Editing a nanobody against an AraC-like DNA-binding protein

The target is a bacterial AraC-like DNA-binding protein, or possibly one domain of it. The binding site is mostly helical, with aromatic and aliphatic side chains lying among charged ones.

Target sequence: MLKSPYEIDCIHYAREYLTKNIHTPPSLAELAKIAGINEFKLKNGFKELFDTTVFGYLSEVKLTEAKEQLLSGLAIKVISENMGYSSVQHFSTAFSKKFGISPGKVKMN

Starting nanobody (VHH) sequence: QVQLVESGGGLVQAGGSLRLSCAASGFTSNLYYNAWYRQAPGKEREWVAAINYKSTFIKYADSVKGRFTISRDNAKNTVYLQMNSLKPEDTAVYYCYVVSYRPYWGQGTQVTVSA

Predicted structure:
Amino acid sequence: MLKSPYEIDCIHYAREYLTKNIHTPPSLAELAKIAGINEFKLKNGFKELFDTTVFGYLSEVKLTEAKEQLLSGLAIKVISENMGYSSVQHFSTAFSKKFGISPGKVKMN
Amino acid sequence: QVQLVESGGGLVQAGGSLRLSCAASGFTSNLYYNAWYRQAPGKEREWVAAINYKSTFIKYADSVKGRFTISRDNAKNTVYLQMNSLKPEDTAVYYCYVVSYRPYWGQGTQVTVSA
């Protein structure tokens, strides 16, 4: 449970740092250090404040950014690699689950 | 297109009440967190109140505790700020703030409390 305005500010800072570093995301331990709180408070505070996990939030940011890059014409393989997916297949599965259409169909539009 | 539309501002006498609304539209991502901020002329923008999506986290600035109530209607994607016992020092532009996959700010609504 977040107990102070300082701890709440640390969680917001952590969130902001994630959105600015989606291509080279920190580990949970690194993020906690950057934000100025321990891992336990980071994990629980993120859930308390945003009702999602650090990883869940990062995944949403990555996939939303990926959609913008597809619309701008960037190649699916490049996007998958930049977002840190192990394969184009894994990227495509996650993308389709979130948006209801495949990356290939977004690109054709 | 994501849009945040604040409403409910206006002129009110001290001791009166206003209810601000922030209607969110065009979101395809989760709405994780909402807050109200305010900025009086010549002052820095300050946080007023916050609520997360499930209403399990609710916090107020000390200056408004007991007078202001934040709430939400998730069926309408709308967050409210009920402001009671208003004081001249509550005069400010009130801004809606939403964290989705990234932060979004409303354009603000003026609240003026006359003596």

Residues are numbered sequentially along each chain, without an antibody numbering scheme. At the start, the binder's CDR1 loop meets target H12, L49, F50, T52, Y57 and E60. CDR2 lies against target E48, L49 and D51, while CDR3 reaches target R15, F50, Y57, V61 and T64. All structures and binding outcomes here are computed predictions, not measurements. Each candidate makes one edit to the current lead, the best design so far, and is compared with it.

Candidate 1. Does Y33->H, in CDR1, weaken binding? Result: Yes, predicted binding falls sharply. The tyrosine hydrogen-bonds to target H12 and rests against H12, L49 and F50. With histidine, the binder has no reliable placement on the target. A smaller, more polar ring probably covers this largely hydrophobic patch less well.

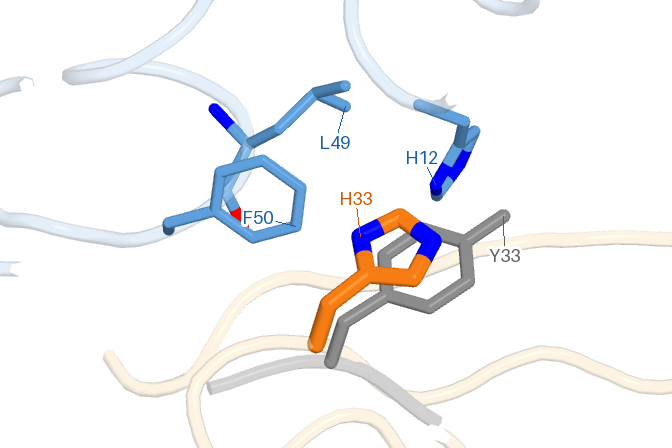
Y33->H beside target H12, L49 and F50, with the old side chain in gray, the new one in orange and target residues in blue. Here and below, any dashes link polar atoms that lie close in one sampled model; the text counts only contacts that most of the models share.

Candidate 2. What happens to binding with Y97->A, at the base of CDR3? Result: It likely drops a long way. The tyrosine only grazes target R15, so its contacts do not explain why the alanine variant yields no convincing complex. The ring may instead support the binder's own loops.

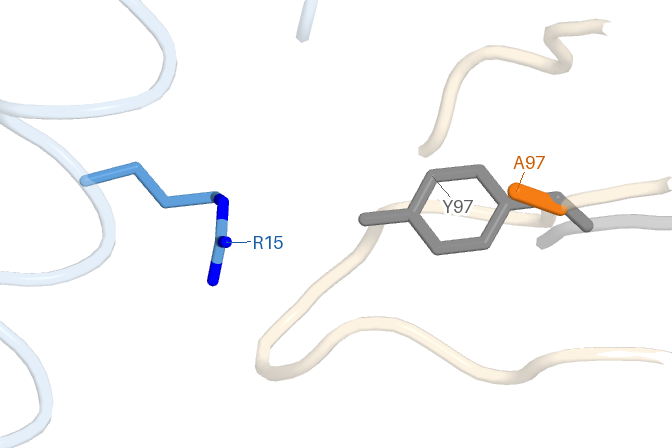
Y97->A beside target R15.

Candidate 3. Would you expect V99->D, in CDR3, to loosen the binder's hold? Result: Yes, the modelled hold loosens. Valine sits against target R15 and F50, and with aspartate the binding position becomes uncertain. An acid could in principle pair with arginine, but the cost of burying a charge beside phenylalanine may outweigh that attraction.

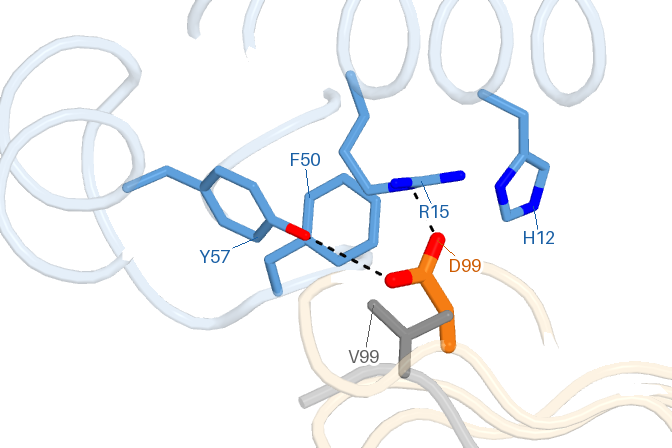
V99->D among target H12, R15, F50 and Y57.

Candidate 4. Does N52->L, in CDR2, weaken binding? Result: Yes, it is predicted to weaken it greatly. Asparagine hydrogen-bonds to the backbone of target E48. Leucine is similar in size but has no polar group to make that bond, which may be why no dependable complex emerges.

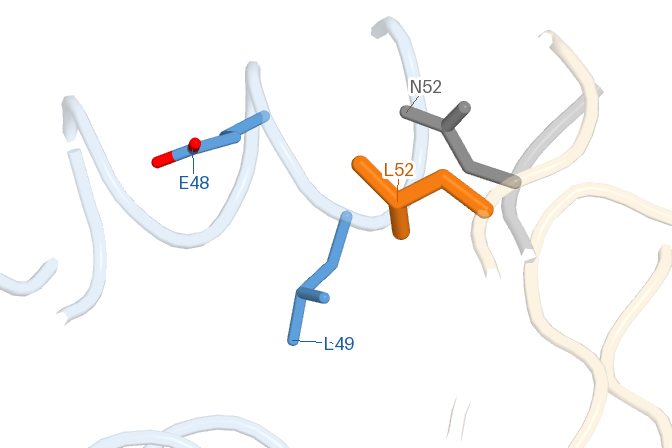
N52->L near target E48 and L49.

Candidate 5. What happens to binding when CDR1 carries N30->R? Result: It likely goes up, and this candidate becomes the current lead. Asparagine makes backbone and side-chain hydrogen bonds with target E60, whereas the longer arginine bonds to the backbone of target D51. Binder Y32 also loses its bond to E60, and binder T28 gains a backbone hydrogen bond with target K98. The benefit may come from this wider rearrangement of the loop's contacts.

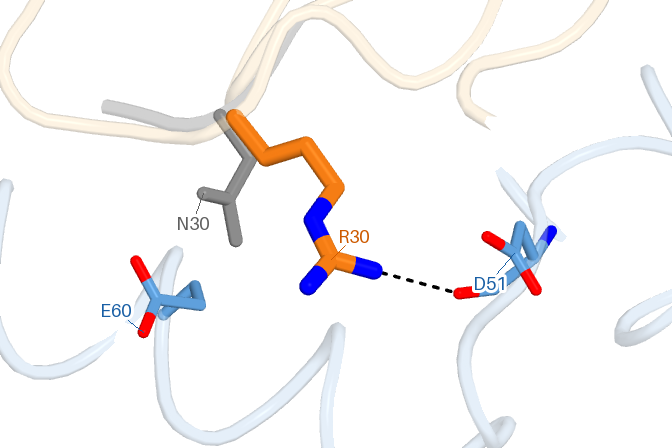
N30->R with target D51 and E60.

Candidate 6. Would you expect K54->I, in CDR2, to loosen the hold on the target? Result: No, the predicted hold is about the same. Both side chains lean on target D51, and binder S29 picks up some packing against target E60. Lysine's positive charge therefore seems dispensable in this setting. With no clear gain, the current lead keeps K54.

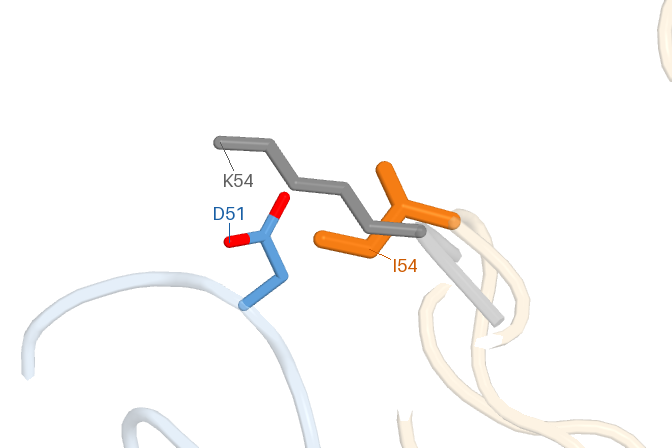
K54->I next to target D51.

Candidate 7. Does N52->V, in CDR2, weaken binding? Result: Yes, computed binding is far weaker, with no well-defined complex. Like leucine, valine cannot replace the amide's hydrogen bond to the backbone of target E48. Hydrophobic side chains of different sizes fare alike, suggesting that the polar group is what matters.

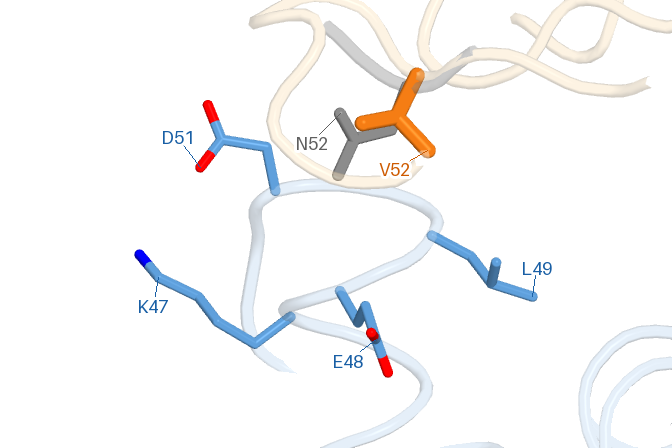
N52->V among target K47, E48, L49 and D51.

Candidate 8. What happens to binding in the CDR1 variant Y32->V? Result: It likely falls steeply. The tyrosine nestles against target F50, T52 and Y57, while the valine variant cannot be placed with confidence. A short, branched side chain probably cannot span this partly aromatic surface.

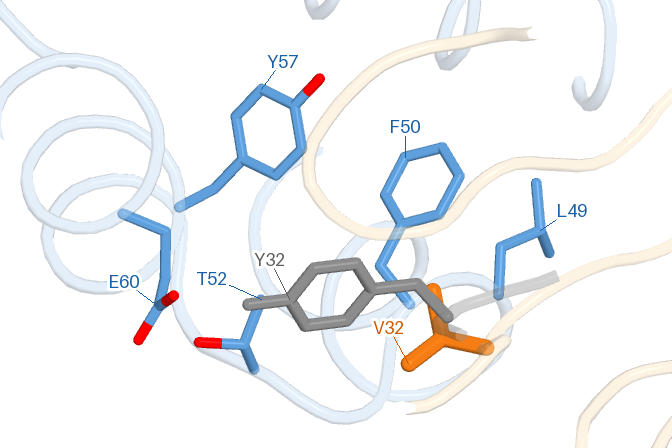
Y32->V among target L49, F50, T52, Y57 and E60.

Candidate 9. Would you expect Y32->L, at the same position, to loosen the hold? Result: Yes, the modelled hold is much looser. Leucine reaches farther than valine, yet no credible arrangement replaces the tyrosine's packing with target F50, T52 and Y57. Hydrophobicity alone appears insufficient, and a broad, flat ring may be needed.

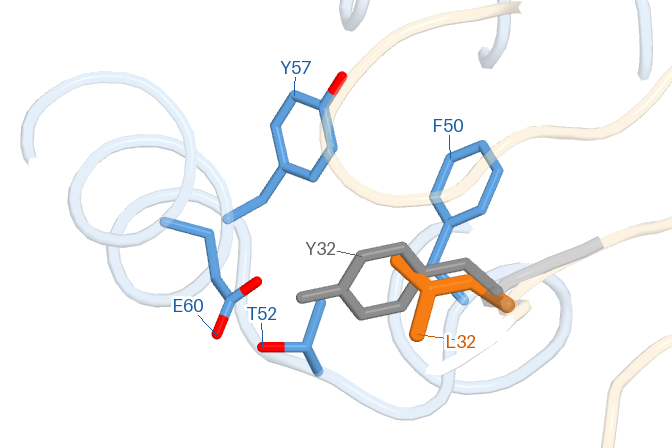
Y32->L beside target F50, T52, Y57 and E60.

Candidate 10. Does Y33->S, in CDR1, weaken binding? Result: Yes, the predicted loss is large. In the current lead, the ring covers target H12, L49 and F50. Serine keeps a hydroxyl but gives up that surface, and the binder's placement becomes unreliable. Together with the histidine result, this points to a need for a large, mostly nonpolar ring.

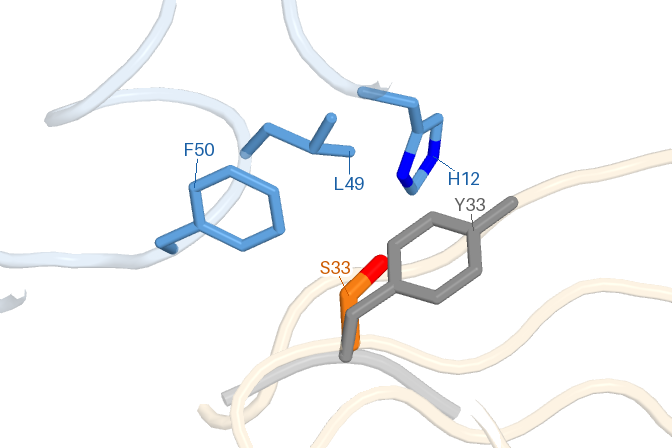
Y33->S near target H12, L49 and F50.

Candidate 11. What happens to binding with R102->F, in CDR3? Result: It likely goes far down. Arginine merely brushes target R15 and Y57, yet phenylalanine leaves no trustworthy complex. Such light contacts do not account for the loss, though a rigid aromatic group might disturb the loop's shape.

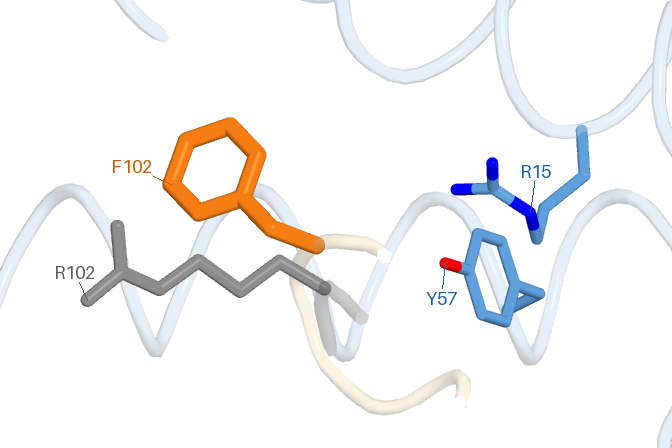
R102->F with target R15 and Y57.

Candidate 12. Would you expect S29->E, in CDR1, to loosen the binder's grip? Result: Yes, the computed grip loosens severely. Serine hydrogen-bonds to target E60 and K98, while the glutamate variant finds no clear binding position. Although K98 could attract an acid, the longer side chain may crowd this spot and be repelled by E60.

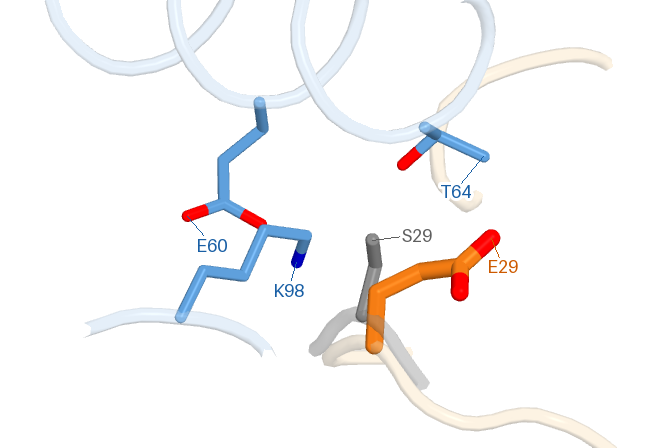
S29->E among target E60, T64 and K98.

Candidate 13. Does R102->Q, in CDR3, weaken binding? Result: No, predicted binding looks unaffected. Glutamine keeps the faint contact with target Y57 and drops the one with target R15. Neither that touch nor the arginine's charge appears to contribute much. The current lead retains R102.

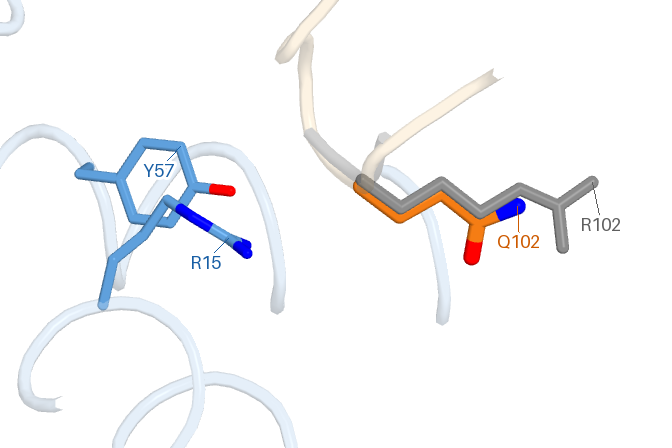
R102->Q near target R15 and Y57.

Candidate 14. What happens to binding when CDR1 carries Y32->N? Result: It likely drops heavily, and the complex is no longer well defined. The small, polar amide offers little to replace the ring lying against target F50, T52 and Y57. As with valine and leucine, lost aromatic packing is a plausible cause.

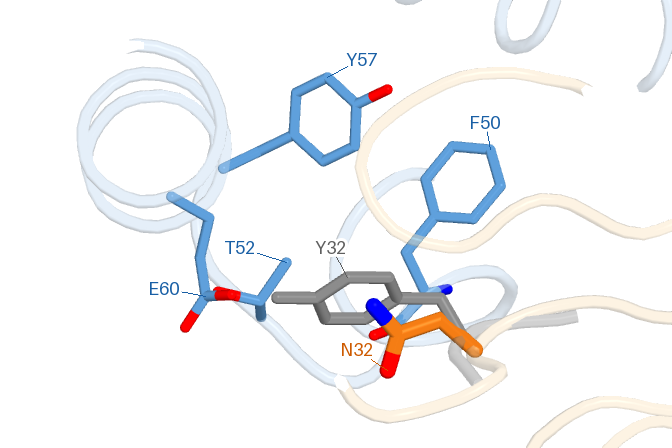
Y32->N with target F50, T52, Y57 and E60.

Candidate 15. Would you expect V99->Y, in CDR3, to loosen the hold? Result: Yes, it is predicted to loosen a great deal. Valine rests against target R15 in the current lead, and the tyrosine variant has no convincing fit. Aromatic rings can stack on arginine, but there may be too little room for one here.

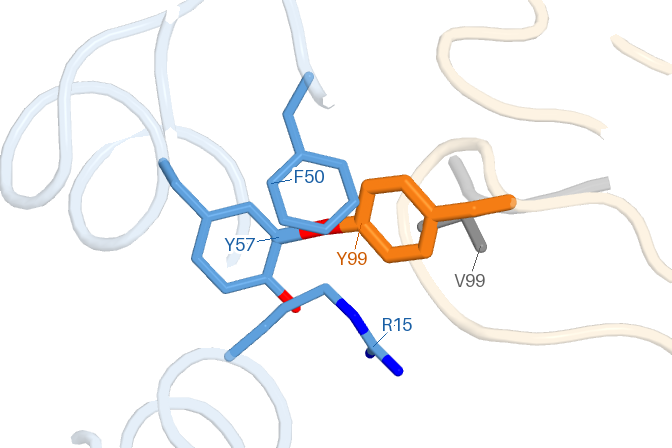
V99->Y beside target R15, F50 and Y57.

Candidate 16. Does Y101->H, in CDR3, weaken binding? Result: No, it strengthens predicted binding, and the edit joins R30 in the current lead. Both residues make a backbone hydrogen bond with target Y57 and lie against target V61 and T64, so the contacts leave the gain unexplained. A smaller, more polar ring may better suit the surface near target T64 and E68.

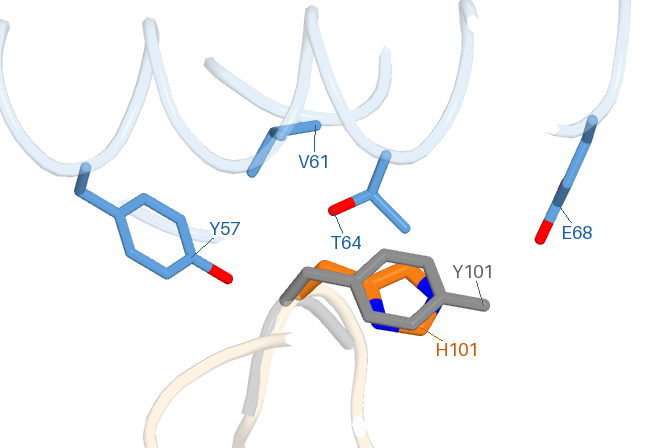
Y101->H among target Y57, V61, T64 and E68.

Candidate 17. What happens to binding in the CDR3 variant R102->M? Result: It likely stays put, so the edit is not carried forward. Arginine skims target R15 and Y57, and methionine skims only Y57. Set beside glutamine and phenylalanine, this suggests that a flexible side chain matters more here than charge or polarity.

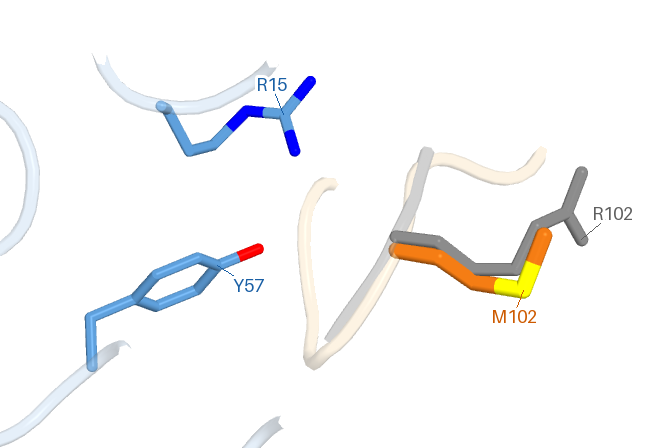
R102->M beside target R15 and Y57.

Candidate 18. Would you expect V99->D to loosen the hold now that the binder carries R30 and H101? Result: Yes, the modelled hold loosens, this time drastically. Valine still lies against target R15, and aspartate again gives no reliable complex. The edits elsewhere do not appear to make a charge any more welcome here.

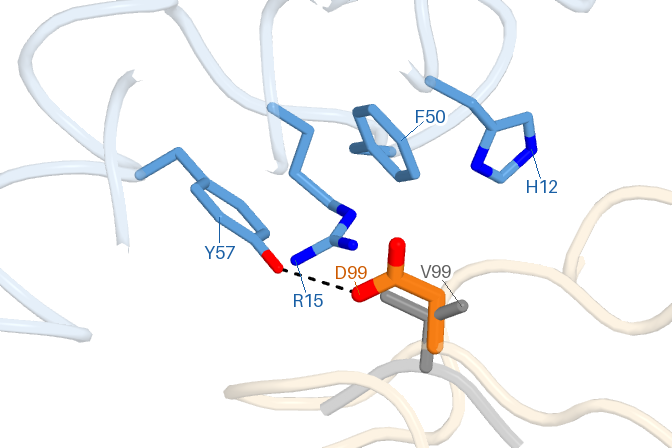
V99->D with target H12, R15, F50 and Y57.

Candidate 19. Does V99->I, at the same CDR3 position, weaken binding? Result: No, computed binding strengthens, and this candidate becomes the current lead. Where valine packs against target R15 alone, isoleucine also reaches target F50, a contact present in the starting design. Its extra carbon probably fills the space without the charge of aspartate or the bulk of tyrosine.

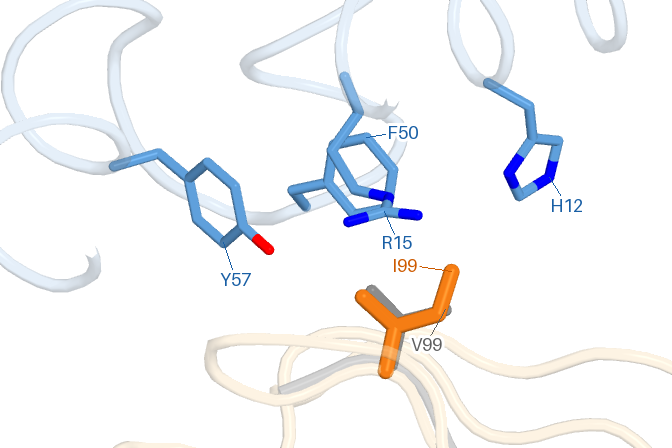
V99->I among target H12, R15, F50 and Y57.

The best design overall is candidate 19, which combines N30->R, Y101->H and V99->I. It is predicted to bind far better than the starting nanobody, and its interface is modelled with confidence.

Final sequence: QVQLVESGGGLVQAGGSLRLSCAASGFTSRLYYNAWYRQAPGKEREWVAAINYKSTFIKYADSVKGRFTISRDNAKNTVYLQMNSLKPEDTAVYYCYVISHRPYWGQGTQVTVSA

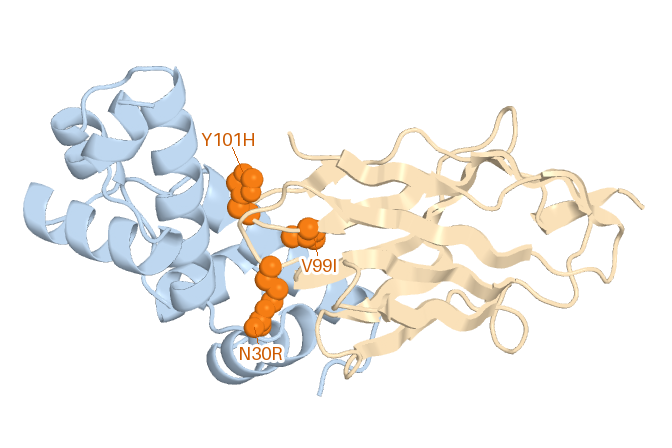
The whole final complex, with the target in pale blue, the binder in pale orange and side chains that differ from the start as orange spheres.

What does this target want from a binder? The predictions favor tyrosines at binder positions 32 and 33, both in contact with target F50. Y32 also covers target T52 and Y57, while Y33 covers target H12 and L49. At position 99 they favor a medium-sized aliphatic side chain against target R15 and F50, with isoleucine the best of those tried. Binder F57 adds packing against target I8, E48 and L49, though no candidate tests it.

Around this core, the predictions favor well-placed polar groups. Binder N52 and R30 hydrogen-bond to the target backbone at E48 and D51, respectively. Histidine is preferred to tyrosine at position 101, where in the final design it keeps its contacts with target Y57, V61 and T64 and also hydrogen-bonds to target E68. The small serine at position 29 ends up bonded to target T64. There is more freedom at position 54, which accepts isoleucine, and at position 102, which accepts glutamine or methionine.

The predictions argue against shrinking either tyrosine at 32 or 33, making position 52 hydrophobic, placing an acid at 29 or 99, or putting a bulky ring at 99 or 102. They also favor keeping binder Y97 over trimming it to alanine, even though it has very little contact with the target.